The starting design is an 83-residue helical minibinder that sits against PurS, a subunit of bacterial phosphoribosylformylglycinamidine synthase. Its first and third helices meet a patch of the target made mostly of loops. All structures and outcomes here come from computation, and none was measured in an experiment.

Target sequence: MAIARVIVELKPGVLDPQGEAIKNSLHALGYEEVKKVRVGKFITLEVEGNDLKEIEERVKEMADKLLANVVIEKFTVQVEG

Starting design: GPSSMSANEILKKIVSLVEEGKFDEVRDYLVEVVKEVDNVDILYIIADDFEDYIELLPEEDIDKALALYKEFARMIDEKRASQ

In silico complex, binder last:
Amino acid sequence: MAIARVIVELKPGVLDPQGEAIKNSLHALGYEEVKKVRVGKFITLEVEGNDLKEIEERVKEMADKLLANVVIEKFTVQVEG
Amino acid sequence: GPSSMSANEILKKIVSLVEEGKFDEVRDYLVEVVKEVDNVDILYIIADDFEDYIELLPEEDIDKALALYKEFARMIDEKRASQ
Repeated sequence: MAIARVIVELKPGVLDPQGEAIKNSLHALGYEEVKKVRVGKFITLEVEGNDLKEIEERVKEMADKLLANVVIEKFTVQVEG
Repeated sequence: GPSSMSANEILKKIVSLVEEGKFDEVRDYLVEVVKEVDNVDILYIIADDFEDYIELLPEEDIDKALALYKEFARMIDEKRASQ
């Protein structure tokens, strides 16, 4: 049994209206030092198996097929046994 | 067909048709997708991802694409209700 962690982020240059709204709200609360906010997803999977390289390849496939919106997002995968 | 495709393979085809300006074909394909994909959770993922992409379109294309999204979401809701 392994734990896979998938971090999903918007590609560089893609607008993030939620991030802009958060930044503006933080500025309204007095946190002017915040220059950029980018919102992403953090997905944790429990995966059967003990070959961490194989599990990593399978989880990358899962992300490419489903977990990320690959038109506008990029992802990284980290696996722990 | 859509029944053998991943969510992102379906999304990429939707996006390709939109970028080619083939909005009638987008509509026909969305009907096919709802019909052939049994898992409504997958359909909602595709719909949510399509909506996120639409927000990045040029203003002149947003209205057409949003109308297609709304029709797609309505069809998914109807399929869910029939299950």

On the binder's first helix, Asn8 hydrogen bonds to the backbone of the target's Asp64, Lys65 and Ala68, while Leu11 and Val15 rest on the target's Val71. Just before that helix, Ser6 lies against the target's Lys65. From the third helix, Ile42 and Ile45 reach the target's Leu66, Asp49 meets Asn69, Tyr53 meets Val71, and Leu56 covers Val14, Leu15 and Ile72.

Each substitution is made in the binder and judged against the reference, meaning the best design so far. At first that is the starting design.

Q: Ala7, at the start of the first helix, only grazes the target's Lys65 and Leu66. What does Ala7Gly do?

A: The predicted effect is negative, and the design has no reliable placement on the target. Glycine removes the methyl group and frees the backbone, which may loosen the start of the helix.

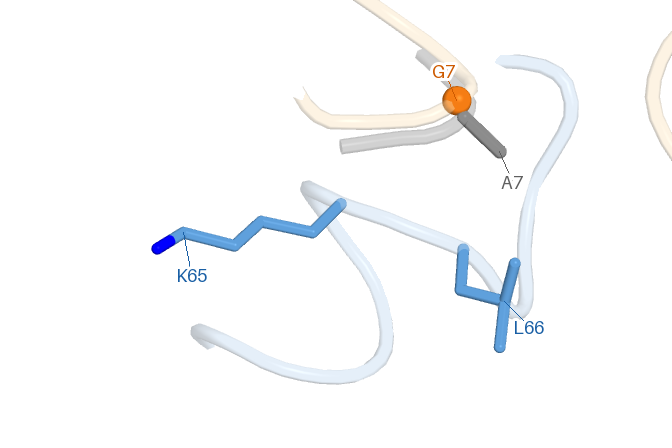
Ala7Gly beside the target's Lys65 and Leu66, with the old side chain in gray, the new residue in orange and target residues in blue. These views use one predicted model apiece and draw its polar contacts as dashes; the description keeps to bonds found in a majority of the models.

Q: How does Ala7Arg fare, with a long, positively charged side chain replacing that light contact?

A: It ranks worse than the reference, and its position on the target is uncertain. Arginine may be hard to fit here, and its charge is an unpromising match for the target's Lys65.

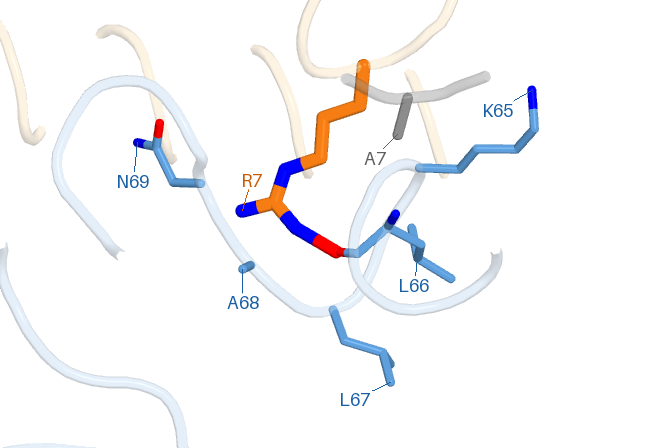
Ala7Arg with the target's Lys65 through Asn69.

Q: On the third helix, Leu56 lies against the target's Val14, Leu15 and Ile72. What happens with Leu56Val?

A: The design ranks about level with the reference, which stays in place. The shorter valine only brushes the same residues, suggesting that close packing here contributes little.

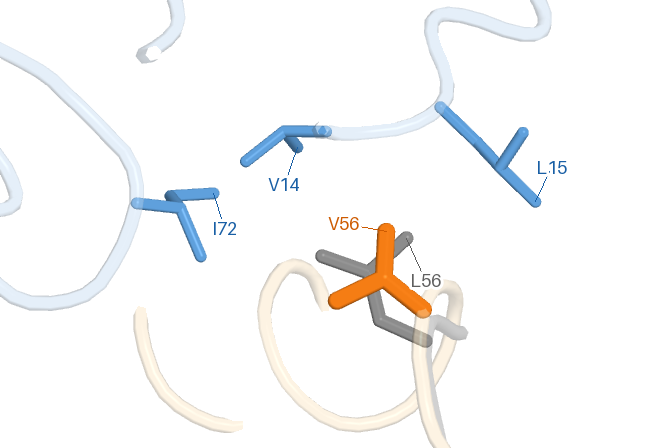
Leu56Val with the target's Val14, Leu15 and Ile72.

Q: Asn8 hydrogen bonds to the backbone of the target's Asp64, Lys65 and Ala68, and touches Lys65 and Val70. What comes of Asn8Leu?

A: This design underperforms in silico and settles into no dependable pose. Leucine is close to asparagine in size, but its side chain cannot hydrogen bond. It would probably cover polar backbone groups on the target without giving them a partner.

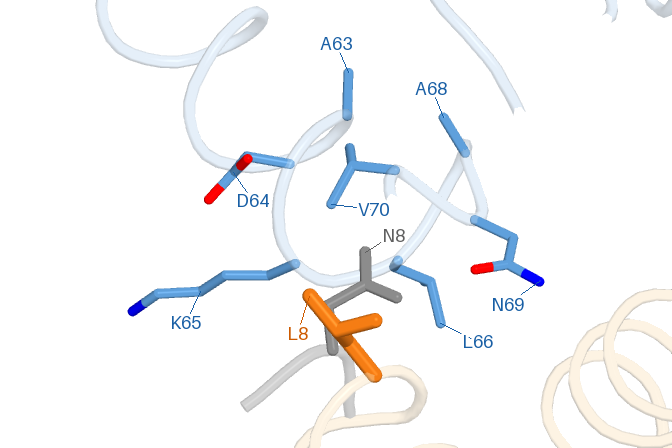
Asn8Leu with nearby target residues, including Asp64, Lys65, Ala68 and Val70.

Q: Ala7Trp puts a large aromatic ring where alanine skims the target's Lys65 and Leu66. How does it compare?

A: It ranks worse, with no trustworthy model of the complex. Tryptophan offers plenty of nonpolar surface, but it may be too bulky for a spot next to the binder's hydrogen-bonding Asn8.

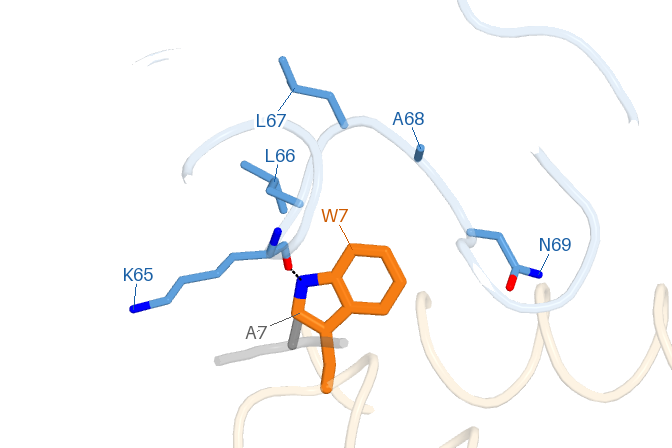
Ala7Trp with the target's Lys65 through Asn69.

Q: What about Ala7Glu, which brings a negative charge to the same faint contact with the target's Lys65 and Leu66?

A: The predicted effect is negative, and the binding pose is unresolved. Glutamate could in principle pair with lysine, but no benefit appears. With both charges ranking worse, size or shape seems a likelier problem than the sign of the charge.

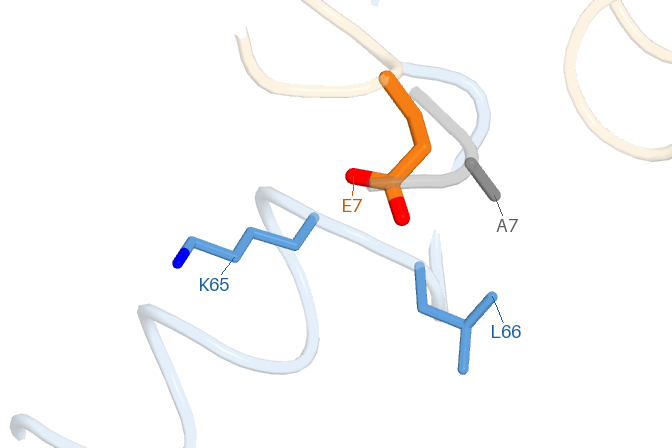
Ala7Glu with the target's Lys65 and Leu66.

Q: Asp49, on the third helix, touches the target's Asn69 and hydrogen bonds to it through its own backbone. What does Asp49Thr change?

A: The design falls below the reference and cannot be placed with confidence. Threonine branches close to the backbone and is not especially comfortable in helices, so it may disturb the local geometry while offering the target little surface.

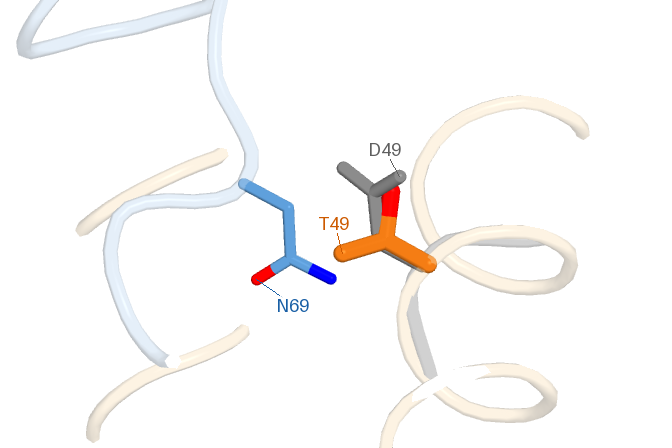
Asp49Thr, laid onto the earlier design's pose, with the target's Asn69.

Q: Leu56Ile keeps the size of the leucine that covers the target's Val14, Leu15 and Ile72, but moves its branch point. Does that matter?

A: The ranking is essentially unchanged. Isoleucine makes only glancing contact with the target's Val14 and Ile72, again suggesting that an exact fit is unnecessary here.

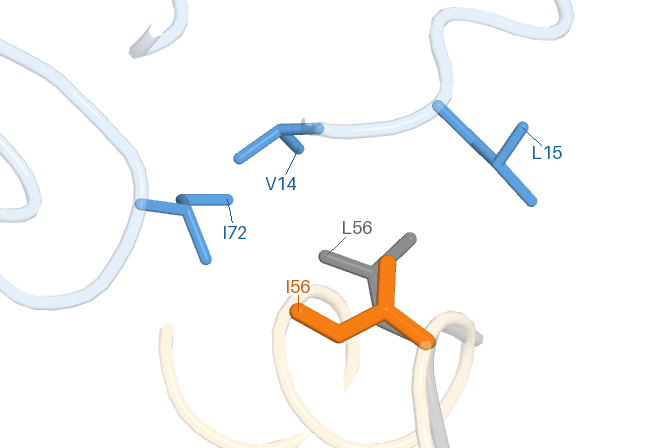
Leu56Ile with the target's Val14, Leu15 and Ile72.

Q: Leu11, on the first helix, rests on the target's Val71. What is the effect of Leu11Ser?

A: The design underperforms in silico, and its docking is uncertain. A small, polar serine would leave the target's nonpolar Val71 less well covered, and it might also weaken packing among the binder's own helices.

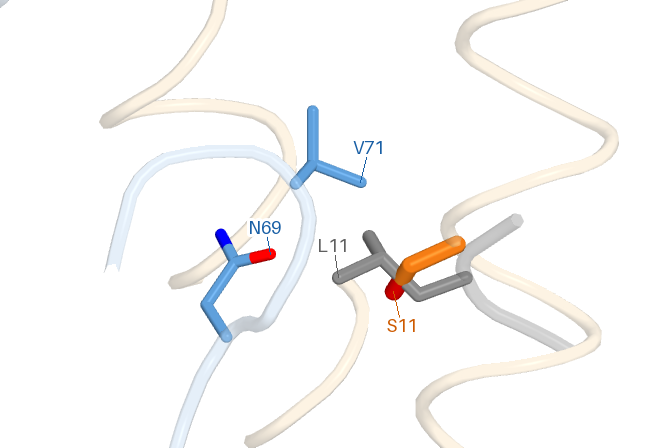
Leu11Ser with the target's Asn69 and Val71.

Q: How does serine do at position 56, where Leu56Ser replaces the leucine lying against the target's Val14, Leu15 and Ile72?

A: The predicted effect is roughly neutral, so leucine stays. Serine retains only a trace of contact with those residues. Since valine, isoleucine and serine all rank about the same as leucine, this patch appears peripheral, however inviting its nonpolar surface looks.

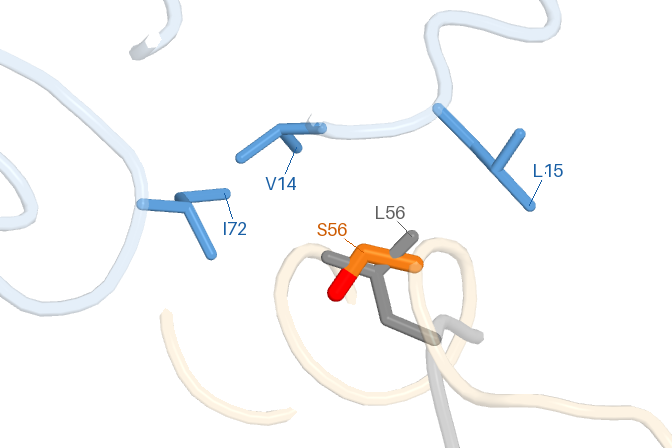
Leu56Ser with the target's Val14, Leu15 and Ile72.

Q: Ser6, in the loop leading into the first helix, touches the target's Lys65. Where does Ser6Gln land?

A: It ranks worse and yields no convincing pose. A serine just before a helix often caps it by hydrogen bonding to exposed backbone amides. Glutamine does that poorly, so a lost cap is one possible cause.

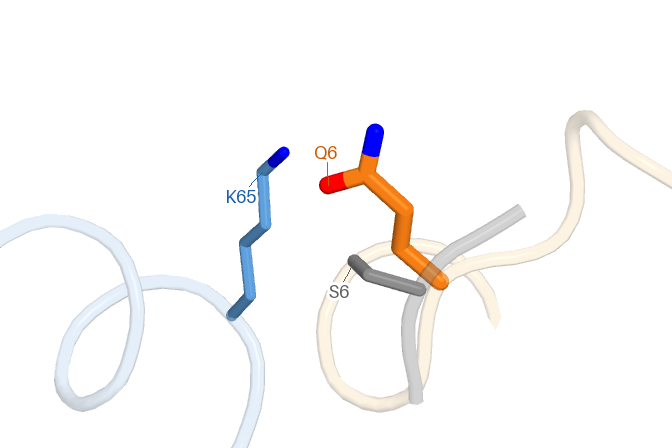
Ser6Gln with the target's Lys65.

Q: Asp49Ser shortens and neutralizes the residue that touches the target's Asn69 and bonds to it through the backbone. What follows?

A: The predicted effect is negative, with the binder's placement in doubt. Like threonine, serine is small and polar and may offer too little contact. Simply removing the charge does not help in either design.

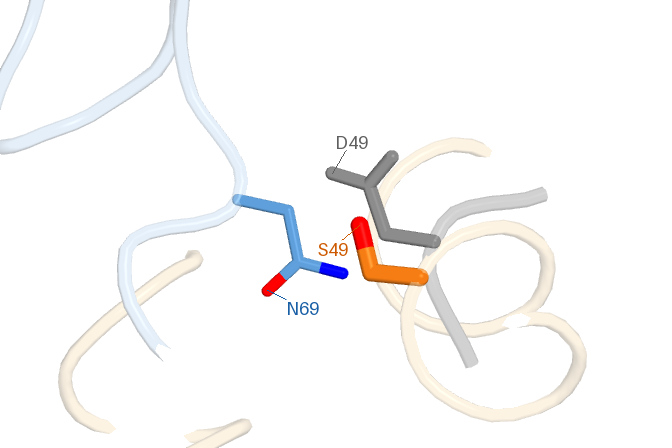
Asp49Ser with the target's Asn69.

Q: Ser6Glu puts an acid where serine touches the target's Lys65. How does this design rank?

A: It ranks below the reference, without a reliable pose. Glutamate and glutamine have similar shapes and both underperform, so the short serine may suit the entry to the helix in a way that an opposite charge near the lysine cannot make up for.

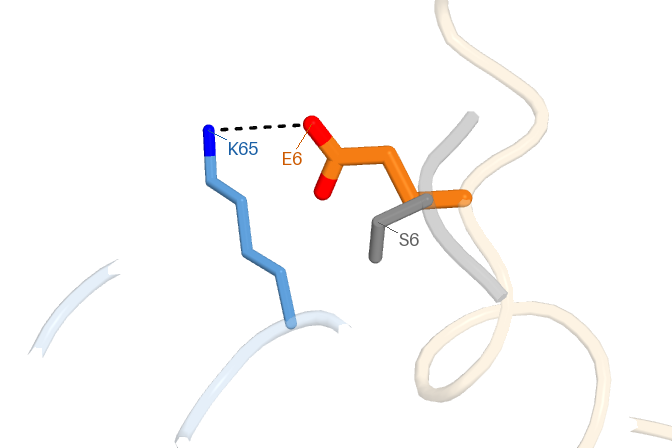
Ser6Glu with the target's Lys65.

Q: What does Asp49Phe do, placing an aromatic ring where aspartate touches the target's Asn69 and makes a backbone hydrogen bond to it?

A: It outperforms the reference in silico and takes its place. Phe49 keeps the backbone hydrogen bond and lies against the target's Ala68 as well as Asn69. Elsewhere, the binder's Asn8 gains a hydrogen bond to the backbone of the target's Val70. The ring probably covers loop surface that aspartate, threonine and serine are too small to reach, and it may help seat the whole binder.

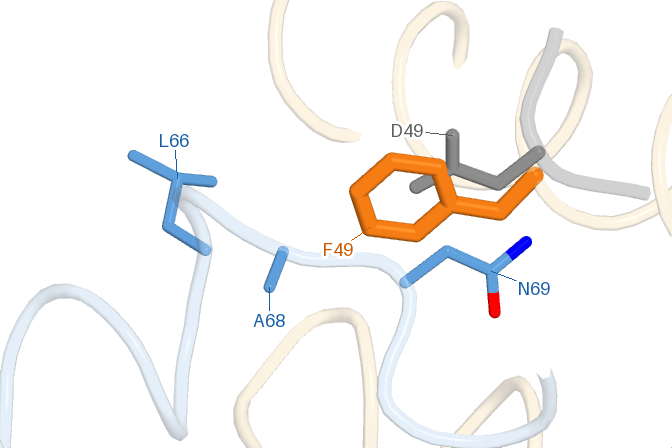
Asp49Phe with the target's Leu66, Ala68 and Asn69.

Q: With Phe49 carried forward, what happens with Asp52Glu? The aspartate, a turn further along the third helix, makes only slight contact with the target's Asn69 and Ile72.

A: The predicted effect is positive, and this design becomes the reference. Glu52 hydrogen bonds to the target's Asn69, and the binder's Phe49 now also reaches the target's Leu66. The extra methylene probably supplies the reach for the new bond. It also brings the acid near the target's Glu73, but any repulsion between the like charges seems to be outweighed.

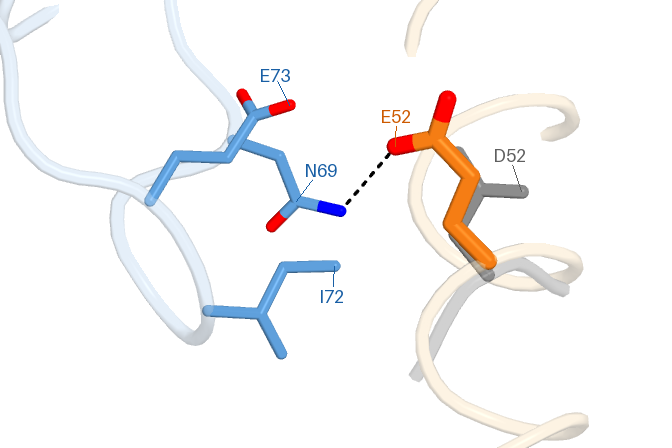
Asp52Glu with the target's Asn69, Ile72 and Glu73.

Q: Glu52 now bonds to the target's Asn69 while sitting close to the negatively charged Glu73. What does Glu52Pro make of that position?

A: It ranks worse, so glutamate stays. Pro52 rests on the target's Ile72 and removes the like-charge pairing, but the hydrogen bond to Asn69 is gone. The binder's Leu56 also loses its packing with the target's Leu15 and Ile72. Given how tolerant position 56 was earlier, the likelier costs are the missing bond and the strain of a proline within a helix.

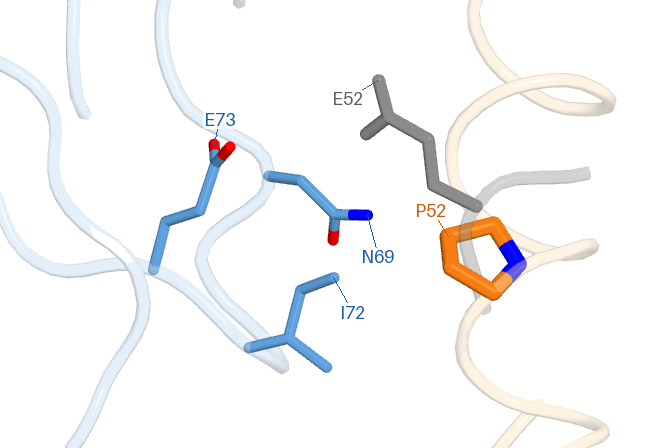
Glu52Pro with the target's Asn69, Ile72 and Glu73.

Q: In the reference carrying Phe49 and Glu52, Ala7 makes a backbone-to-backbone hydrogen bond with the target's Lys65. How does Ala7Pro fare?

A: It outperforms the reference in silico by a wide margin and is kept. Pro7 gives up that hydrogen bond but sits against the target's Leu66, and the neighboring Asn8 gains a further hydrogen bond to the backbone of the target's Lys65.

Proline lacks a backbone amide hydrogen, which disrupts the middle of a helix but costs little at its start. Here its compact, rigid ring probably adds nonpolar contact while holding Asn8 in position. That reading fits the poorer results for flexible glycine and the larger arginine, tryptophan and glutamate, although those were tested before Phe49 and Glu52 were present.

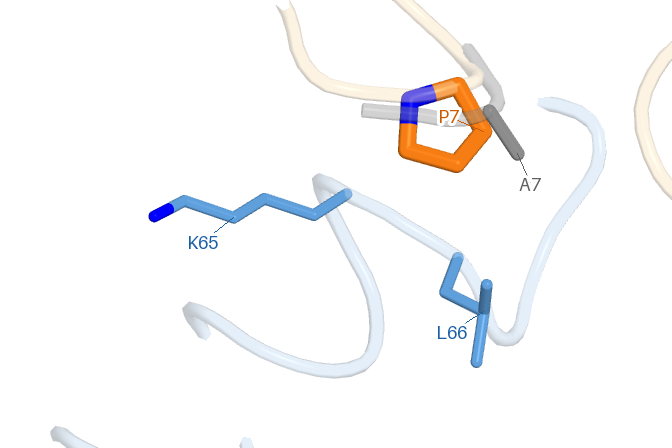
Ala7Pro with the target's Lys65 and Leu66.

The best design overall combines Ala7Pro, Asp49Phe and Asp52Glu. It ranks far better than the starting design, and its interface is predicted with confidence.

Final design: GPSSMSPNEILKKIVSLVEEGKFDEVRDYLVEVVKEVDNVDILYIIADFFEEYIELLPEEDIDKALALYKEFARMIDEKRASQ

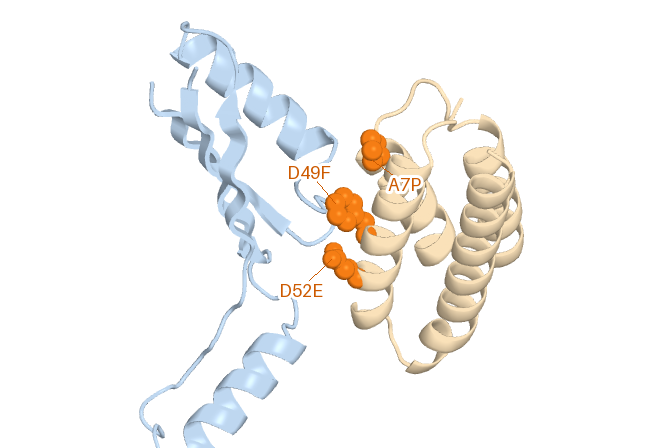
The whole final complex, with the target in pale blue, the binder in pale orange and the side chains that differ from the start as orange spheres.

The predictions favor a binder that grips the target from Asp64 to Val71, pairing with its exposed backbone and covering its nonpolar side chains. Asparagine at binder position 8 appears central, with hydrogen bonds to the backbone of the target's Asp64, Lys65, Ala68 and Val70. A short serine at 6 and a rigid proline at 7 are the preferred way into that helix.

On the third helix, the predictions favor a large nonpolar ring at 49, over the target's Leu66, Ala68 and Asn69, and a glutamate at 52 long enough to bond with Asn69. Leucine is preferred to serine at 11, against the target's Val71. The binder's Val15 and Tyr53 also cover Val71, and its Ile45 meets Leu66, though these were never varied. Position 56 tolerates every replacement tried.

The choices the predictions disfavor are long polar side chains at 6, glycine or large side chains at 7, a nonpolar replacement for Asn8, small hydroxyl-bearing residues at 11 or 49, and proline within the helix at 52.